# Mutations in a minibinder against the nitrite reductase small subunit

The target was the nitrite reductase (NAD(P)H) small subunit.

Target sequence: MSQQWKAICKVTDIPVLGSRVVHRANQPNVAIFRNSEDKVFALLDRCPHKGGPLSQGIVFGERVACPLHNWNIQLDSGSAVAPDEGCTQKFSVKLEDGQVYLDAAELNVIMLSEAAAA

Starting binder sequence: MSKKEARKLKNRVTHIWKMAVILKMHGYDSDEIRNIKEELKKVFVAIMSGDYKEIDDKVYKKLKKWRKKLKKELKKYGIKVDDDD

Predicted structure:
């Protein structure tokens, strides 16, 4: 069985120090972040505090500041920075030739669109 | 700038940012709001990197102006923010 990586966007499609939102049917959005060094991270678009939209936060280094209550969330783990506690889901990211991929199994996405294209 | 002063300034920046995000979440986004957010991001990054020479009286005046503007927009549309006063 081959691994299933879903092509999402190019790195250049993600605003620097910002994010791009991946919408999922009947599931919370996934936020894909890009820092000033073109590192790319993916987290559930839901702050562990009270569900704030991390995609609307300020990216700095390897963190994002949630816009609602200013919790800092580590981009590489989804964990809140001490003294805050909790975490949000982290999604695996693969970068290849400037293309951003997410793990299809982690997205819980039916692969029907790829089968239809075949 | 002291650590306490930097934290207070950071909190002012993130509060204004929150106002802009809440406006967007209610469907009220504009070129001006987007430009304010880009400027706020620059100030935030300067604070977090300790680059305090980029932070002068003109920055403080801009923050005050932006806060007033966004607060007026929120009030105009009847939107409440969890406000720390």
């Amino acid at each position: 069985m081959s691994q299933q990586w879903k092509a999402i966007c190019k790195v250049t499609d993600i605003p620097v120090l910002g994010s791009r939102v991946v919408h999922r049917a009947n599931q919370p959005n996934v936020a894909i972040f890009r820092n000033s060094e073109d590192k790319v991270f993916a987290l559930l678009d839901r702050c562990p505090h009270k569900g704030g939209p991390l995609s609307q936060g300020i990216v700095f280094g390897e963190r994002v500041a949630c816009p609602l209550h200013n919790w800092n969330i580590q981009l590489d783990s989804g964990s809140a920075v001490a003294p805050d506690e909790g975490c949000t889901q982290k999604f695996s990211v693969k970068l290849e030739d400037g293309q951003v991929y997410l793990d299809a199994a982690e997205l819980n996405v039916i692969m029907l669109s790829e089968a239809a294209a075949a | 700038m002291s650590k306490k002063e930097a934290r207070k300034l950071k909190n002012r920046v993130t509060h204004i940012w929150k106002m802009a995000v809440i406006l967007k979440m209610h469907g009220y986004d504009s070129d001006e709001i987007r430009n304010i957010k880009e400027e706020l991001k620059k100030v935030f990054v300067a604070i977090m990197s300790g680059d305090y020479k980029e932070i002068d009286d003109k920055v403080y005046k801009k923050l005050k102006k932006w806060r007033k503007k966004l607060k007026k927009e929120l009030k105009k549309y009847g939107i409440k923010v969890d406000d720390d006063d």

All structures and effects described here were computed, and none rests on a binding measurement.

## Helix contacts from target P53 to N70

The first mutant combined T14L and M25I in binder helix 1, where T14 had touched target N70 and M25 had touched target P53. The pair was predicted to render the binder less potent at binding the target, so the starting design remained the baseline.

L14 lay against target I58 instead of N70, while I25 still reached P53. The hydrogen bond from binder K41 shifted from the backbone of target L17 to that of V16. A small polar residue may have suited N70 better than leucine, or branched isoleucine may have fitted P53 less well than flexible methionine.

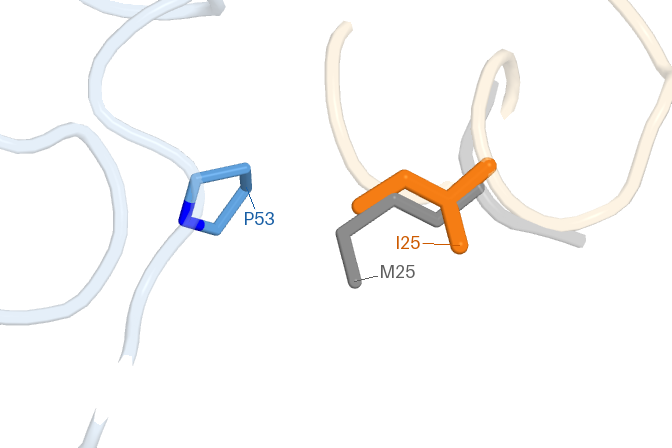
Binder mutation M25I is shown beside target P53, with the old side chain gray, the new one orange and the target blue. In every panel, a dashed line is a polar contact in that particular model; a bond that most other predictions lack is treated as absent in the text.

K37Y and V45I changed two residues of binder helix 2 that had only grazed the target, K37 at Q56 and V45 at L17. Once both were in the sequence, predicted affinity was far lower, and the pair was discarded.

The mutant could not be placed reliably on the target. The faint original contacts did not explain so large a loss, and neither mutation could be blamed individually.

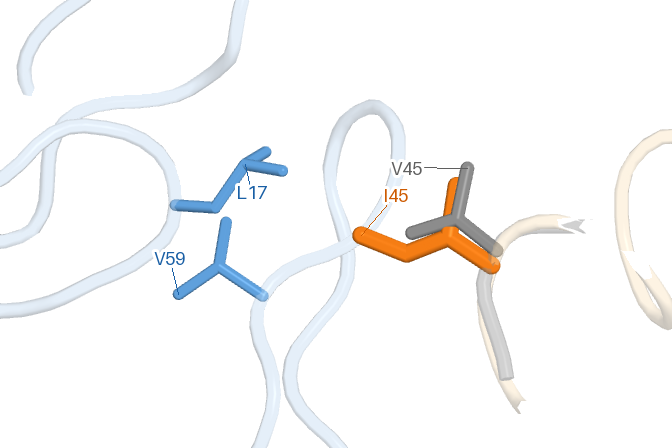
Binder mutation V45I is overlaid on the baseline pose near target L17 and V59.

K24M replaced a helix 1 lysine that had rested against target Q56 and hydrogen-bonded to it. Against the baseline, this mutant lost heavily on computed affinity, and K24 stayed.

M24 made no lasting target contact, although binder K37 picked up a hydrogen bond to Q56. Methionine resembles the lysine stalk but lacks its charged amine, which suggested that a polar tip helped hold this position against the glutamine.

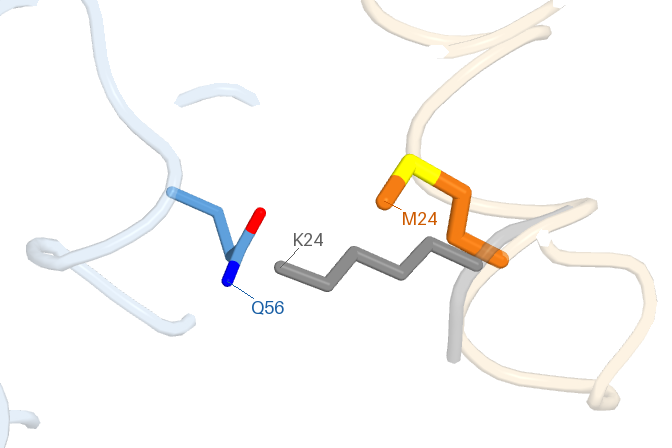
Binder mutation K24M is shown with target Q56.

K24E altered the same partner of target Q56, while F44K replaced a helix 2 ring that had covered target I58 and F60. The mutations severely compromised predicted affinity and were not kept.

No dependable binding mode emerged. Glutamate reversed the charge at position 24, and lysine brought a charge to a hydrophobic patch, where shedding water is costly. Either could have disrupted the interface.

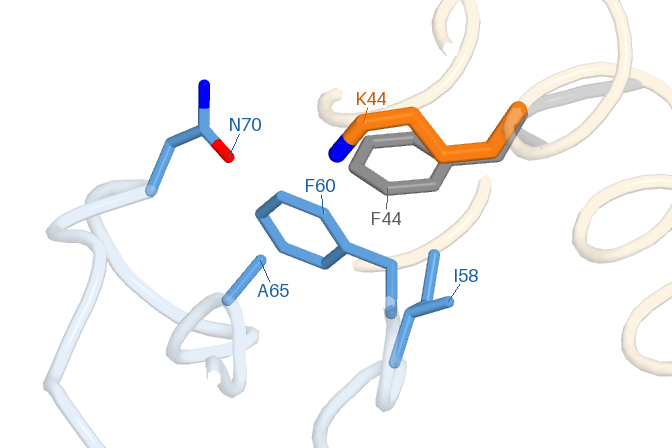
Binder mutation F44K is overlaid on the baseline pose near target I58, F60, A65 and N70.

## The flanks near target N70 and L17

N11Y placed an aromatic ring at a helix 1 position that had made no persistent target contact. In the prediction, it rendered the binder neither more nor less potent, and the baseline kept N11.

Y11 did not engage the target either, so the added bulk probably lay outside the interface.

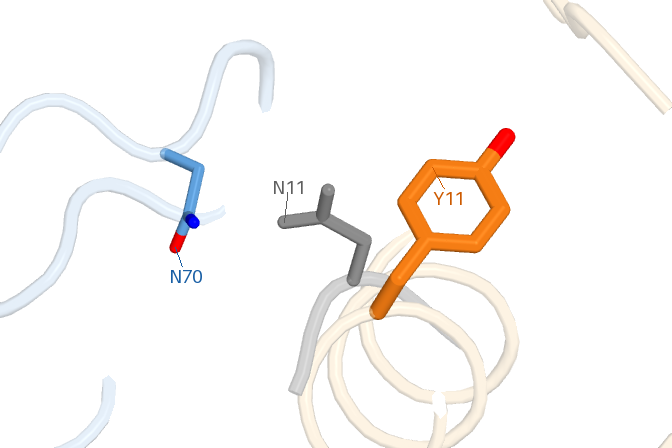
Binder mutation N11Y is shown with target N70.

K41F was paired with D82N. Binder K41, in helix 2, had touched target L17 and hydrogen-bonded to its backbone, whereas D82, in the binder's C-terminal loop, had no stable partner. With both mutations in place, expected affinity was much lower, and neither was retained.

The modelled complex was too uncertain to assign contacts. A rigid ring unable to donate a hydrogen bond was a plausible cause, although D82N may have contributed.

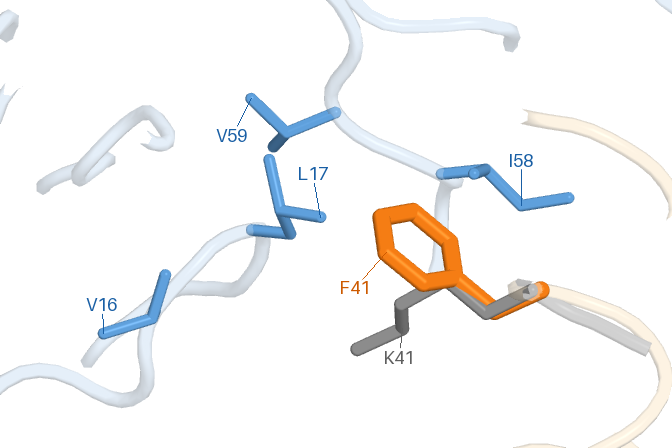
Binder mutation K41F is overlaid on the baseline pose near target V16, L17, I58 and V59.

## The surface around target I58 and P67

W17F and F44Y exchanged one aromatic residue on each of binder helices 1 and 2. W17 had lain across target Q56, G57, I58 and P67 and hydrogen-bonded to the Q56 backbone, while F44 had contacted target I58 and F60. This mutant beat the baseline on predicted affinity, and both mutations were carried forward.

F17 kept the tryptophan's neighbors without its hydrogen bond. Y44 held on to I58 and F60, reached target A65 and formed a hydrogen bond to target N70. Binder I22 also met target L68, and binder K41 left target L17 for I58. The tyrosine hydroxyl may have added a polar anchor beside the hydrophobic patch, but the smaller ring at position 17 could also have improved the fit.

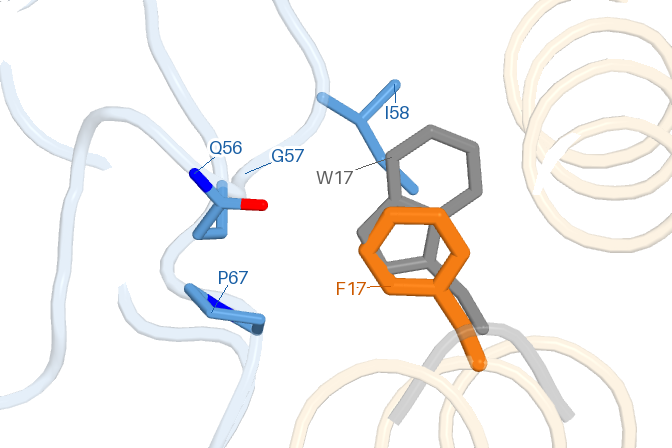
Binder mutation W17F is shown with target Q56, G57, I58 and P67.

T14N and K18I were made together in helix 1. T14 had touched target N70, and K18 had lain along target L68 and hydrogen-bonded to its backbone. The mutations sharply compromised computed affinity and were dropped.

No trustworthy arrangement of the two proteins was obtained. An isoleucine side chain cannot bond to the L68 backbone as lysine did, which offered a likely explanation, though the effect of T14N was not separated.

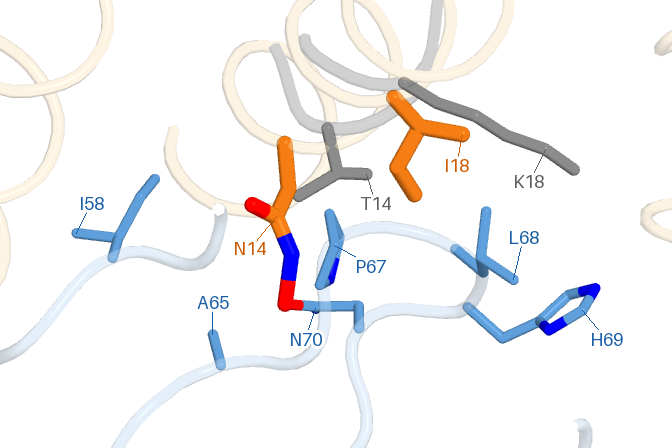
Binder mutations K18I and T14N are shown with target I58, A65, P67, L68, H69 and N70.

K41R and M48L were conservative changes in helix 2, where K41 had contacted target I58 and M48 had contacted target F60. Together they were predicted to make the binder less potent, leaving the baseline as it was.

Both new residues kept those partners, and R41 added a hydrogen bond to the backbone of target G57. Binder V45 gained contact with F60 while Y44 lost it. The rearrangement around F60 may have cost more than the new bond returned.

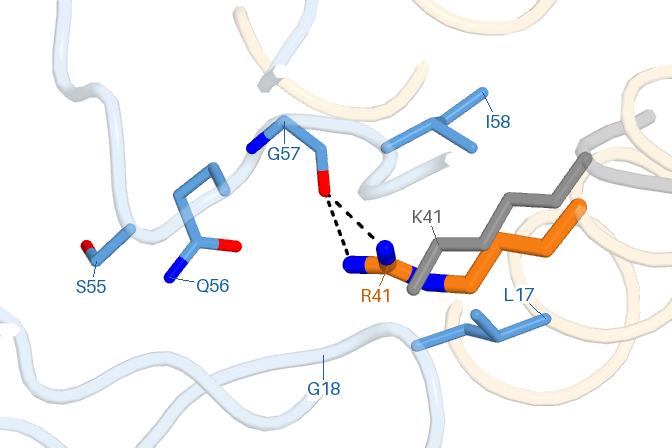
Binder mutation K41R is shown with target L17, G18, S55, Q56, G57 and I58.

F17H and K24T altered two helix 1 residues that had both touched target Q56, with F17 also covering G57, I58 and P67. Once they were introduced, modelled affinity was lower, and the mutant was set aside.

H17 retained only I58, and T24 scarcely reached Q56. Binder Y44 lost target F60 and A65, and binder I22 lost target L68, although binder K37 bonded to Q56 and V45 met F60. The smaller, more polar ring and the short threonine probably left this surface poorly covered.

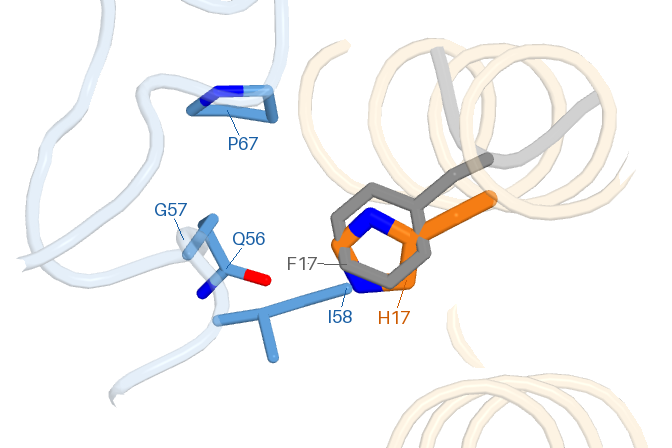
Binder mutation F17H is shown with target Q56, G57, I58 and P67.

F17L exchanged the ring spanning target Q56, G57, I58 and P67 for an aliphatic side chain, while K37Y replaced a helix 2 lysine at the fringe of Q56. Against the baseline, the mutant lost by a wide margin on predicted affinity and was rejected.

L17 touched only I58. Y37 lay against Q56 and hydrogen-bonded to its backbone, while binder K24 lost its contact there. Leucine may have been too small to stand in for the ring, and the tyrosine may have displaced K24.

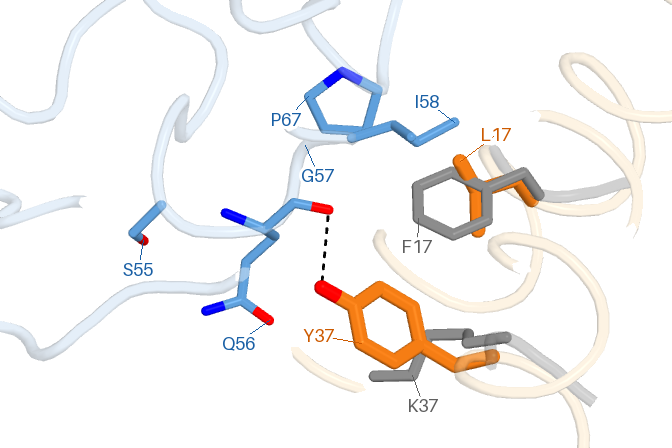
Binder mutations F17L and K37Y are shown with target S55, Q56, G57, I58 and P67.

F17L was also combined with D82N, at a binder loop residue that had lightly brushed target H69 in this baseline. These mutations greatly compromised expected affinity and were not adopted.

L17 reached target I58 and P67 but not Q56 or G57, and N82 had no regular partner. Binder Y44 lost target F60 and A65. New contacts formed from binder K37 to Q56, V45 to F60 and the D83 backbone to H69, evidently without compensating. Both leucine mutants thus pointed to a need for a broad, flat ring at position 17, although neither isolated that change.

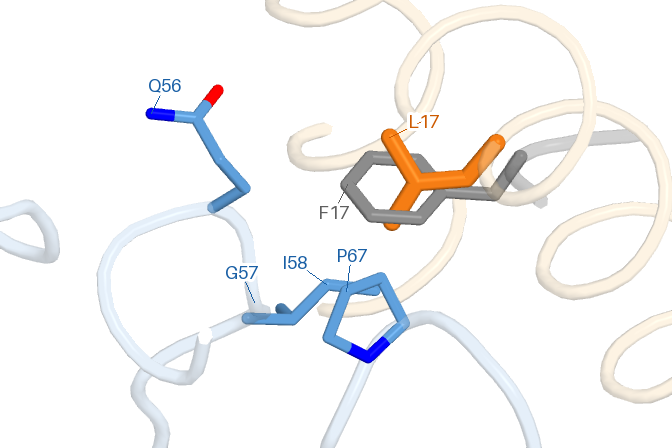
Binder mutation F17L is shown with target Q56, G57, I58 and P67.

## The periphery and the binder's C-terminal loop

I16L changed a helix 1 residue that had formed no sustained contact with the target. It left the binder about equally potent in the prediction, and I16 was retained.

L16 likewise stayed clear of the target, as seemed reasonable for a swap between similar side chains away from the binding face.

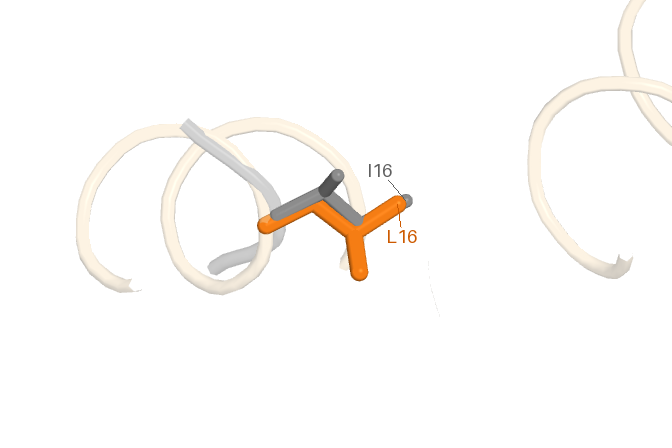
Binder mutation I16L is shown, with no target residue close enough to draw.

D85N removed the side-chain charge from the binder's terminal residue, which had lacked a stable target partner. Once it was in the sequence, predicted affinity was higher, and this mutant became the baseline.

The backbones of binder N85 and D83 both formed hydrogen bonds to target H69. Because these bonds used the binder's main chain, the benefit was probably indirect: less repulsion within the acidic tail may have let it settle against the target.

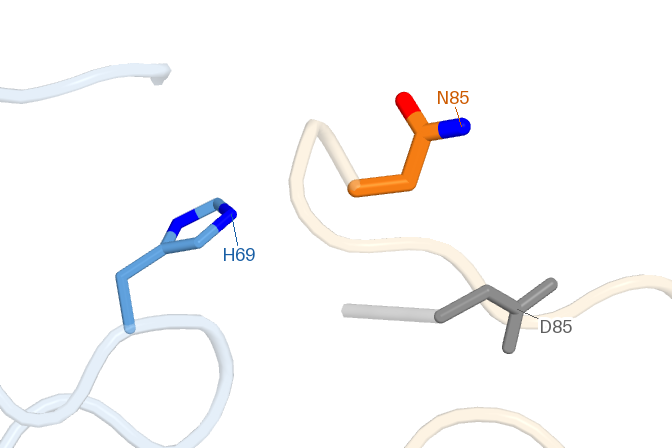
Binder mutation D85N is shown near target H69, with the D85 binder overlaid on the mutant's pose.

## Binder helix 2 along target Q56 to F60

V45I was next made alone, at a helix 2 position that had only skimmed target I58, V59 and F60. Against the baseline, the mutant won on computed affinity and was carried forward.

I45 sat against I58 and F60, while the bond from binder N85 to target H69 disappeared. The extra carbon probably filled a gap over the hydrophobic strand. This cast suspicion on K37Y in the earlier pairing with V45I, although the surrounding sequence had since changed.

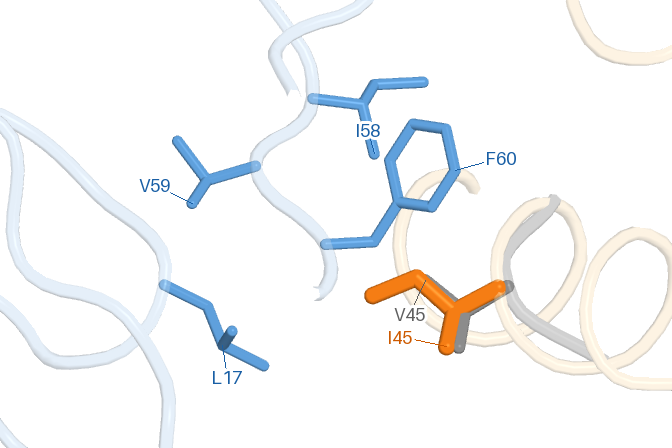
Binder mutation V45I is shown with target L17, I58, V59 and F60.

K41E and Y44V were introduced together in helix 2. K41 had touched target I58, while Y44 by then contacted target I58, F60, A65 and N70 and hydrogen-bonded to N70 and N72. The mutations drastically compromised predicted affinity and were discarded.

The binder's position on the target became uncertain. Valine was probably too short to span the tyrosine's site, and the charge reversal at position 41 may have added to the loss.

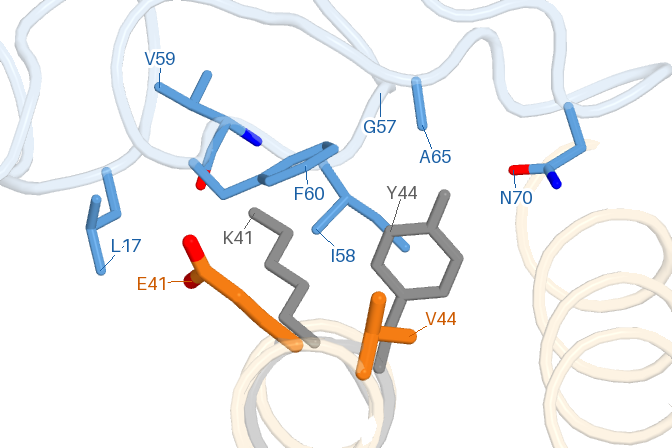
Binder mutations Y44V and K41E are overlaid on the baseline pose near target L17, G57, I58, V59, F60, A65 and N70.

Y44L changed that same tyrosine alone, at its site between the target's hydrophobic strand and asparagines N70 and N72. It was predicted to render the binder far less potent, and Y44 stayed.

Again no reliable complex was found. Hydrophobic character alone appeared insufficient here, since leucine offered neither the reach of the ring nor its hydroxyl.

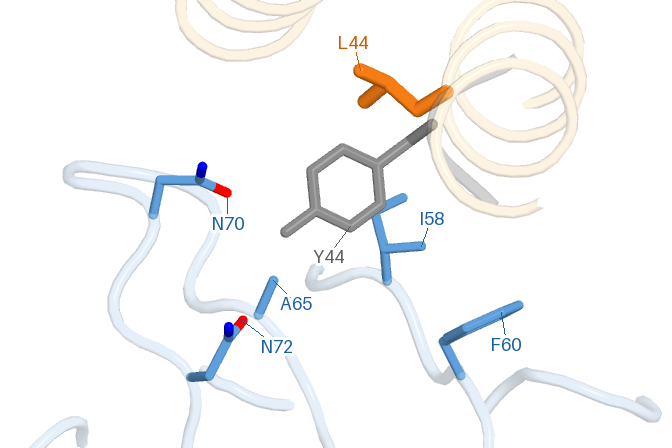
Binder mutation Y44L is shown with target I58, F60, A65, N70 and N72.

K37R preserved the positive charge of a helix 2 residue that had made only glancing contact with target Q56. With it in the sequence, expected affinity was essentially unchanged, and the baseline kept K37.

R37 had no consistent target contact, while binder K24 gained a hydrogen bond to Q56. Either basic residue seemed acceptable at this edge, and the extra bond brought no evident net benefit.

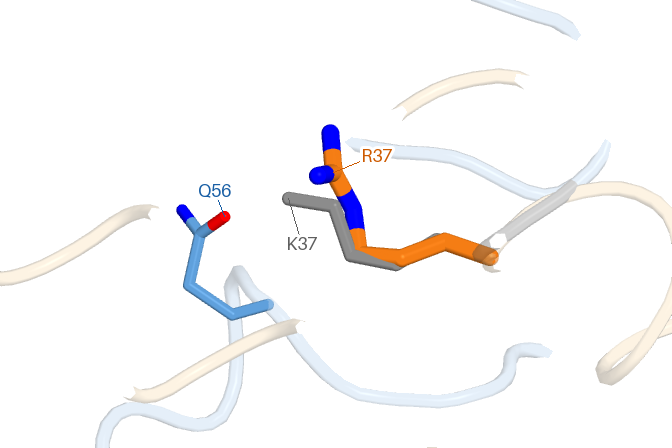
Binder mutation K37R is shown with target Q56.

## The interface as a whole

The best design carried W17F, F44Y, V45I and D85N. It was predicted to bind far better than the starting design, and its interface was modelled with confidence.

Final binder sequence: MSKKEARKLKNRVTHIFKMAVILKMHGYDSDEIRNIKEELKKVYIAIMSGDYKEIDDKVYKKLKKWRKKLKKELKKYGIKVDDDN

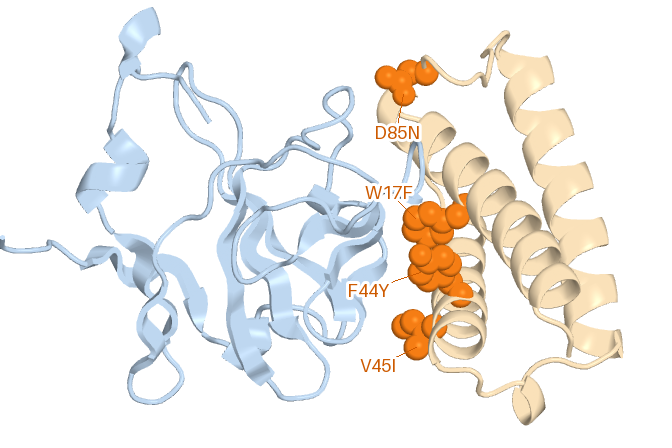
The whole final complex is shown with the target pale blue, the binder pale orange and the side chains that differ from the start as orange spheres.

The predictions favored two aromatic anchors around target I58. One was phenylalanine at binder position 17, which also covered target Q56, G57 and P67. The other was tyrosine at position 44, which joined hydrophobic contact at target F60 and A65 with hydrogen bonds to N70 and N72. Isoleucine was preferred to valine at binder position 45, and the nonpolar binder residues V21, I22, M25 and M48 extended the contact over target P67, L68, P53 and F60, respectively.

Around this core, the predictions favored lysine at binder position 24 beside target Q56, and asparagine over aspartate at the end of the tail near target H69. They also supported keeping binder T14, K18 and K41, though that evidence came only from paired mutations. The single changes at binder positions 11, 16 and 37 made little difference.

The clearest changes to avoid were K24M and Y44L. Paired mutants also argued against leucine or histidine at position 17, lysine or valine at 44, tyrosine at 37 and glutamate at 24 or 41. New hydrogen bonds did not rescue predicted affinity when the aromatic anchors lost contacts.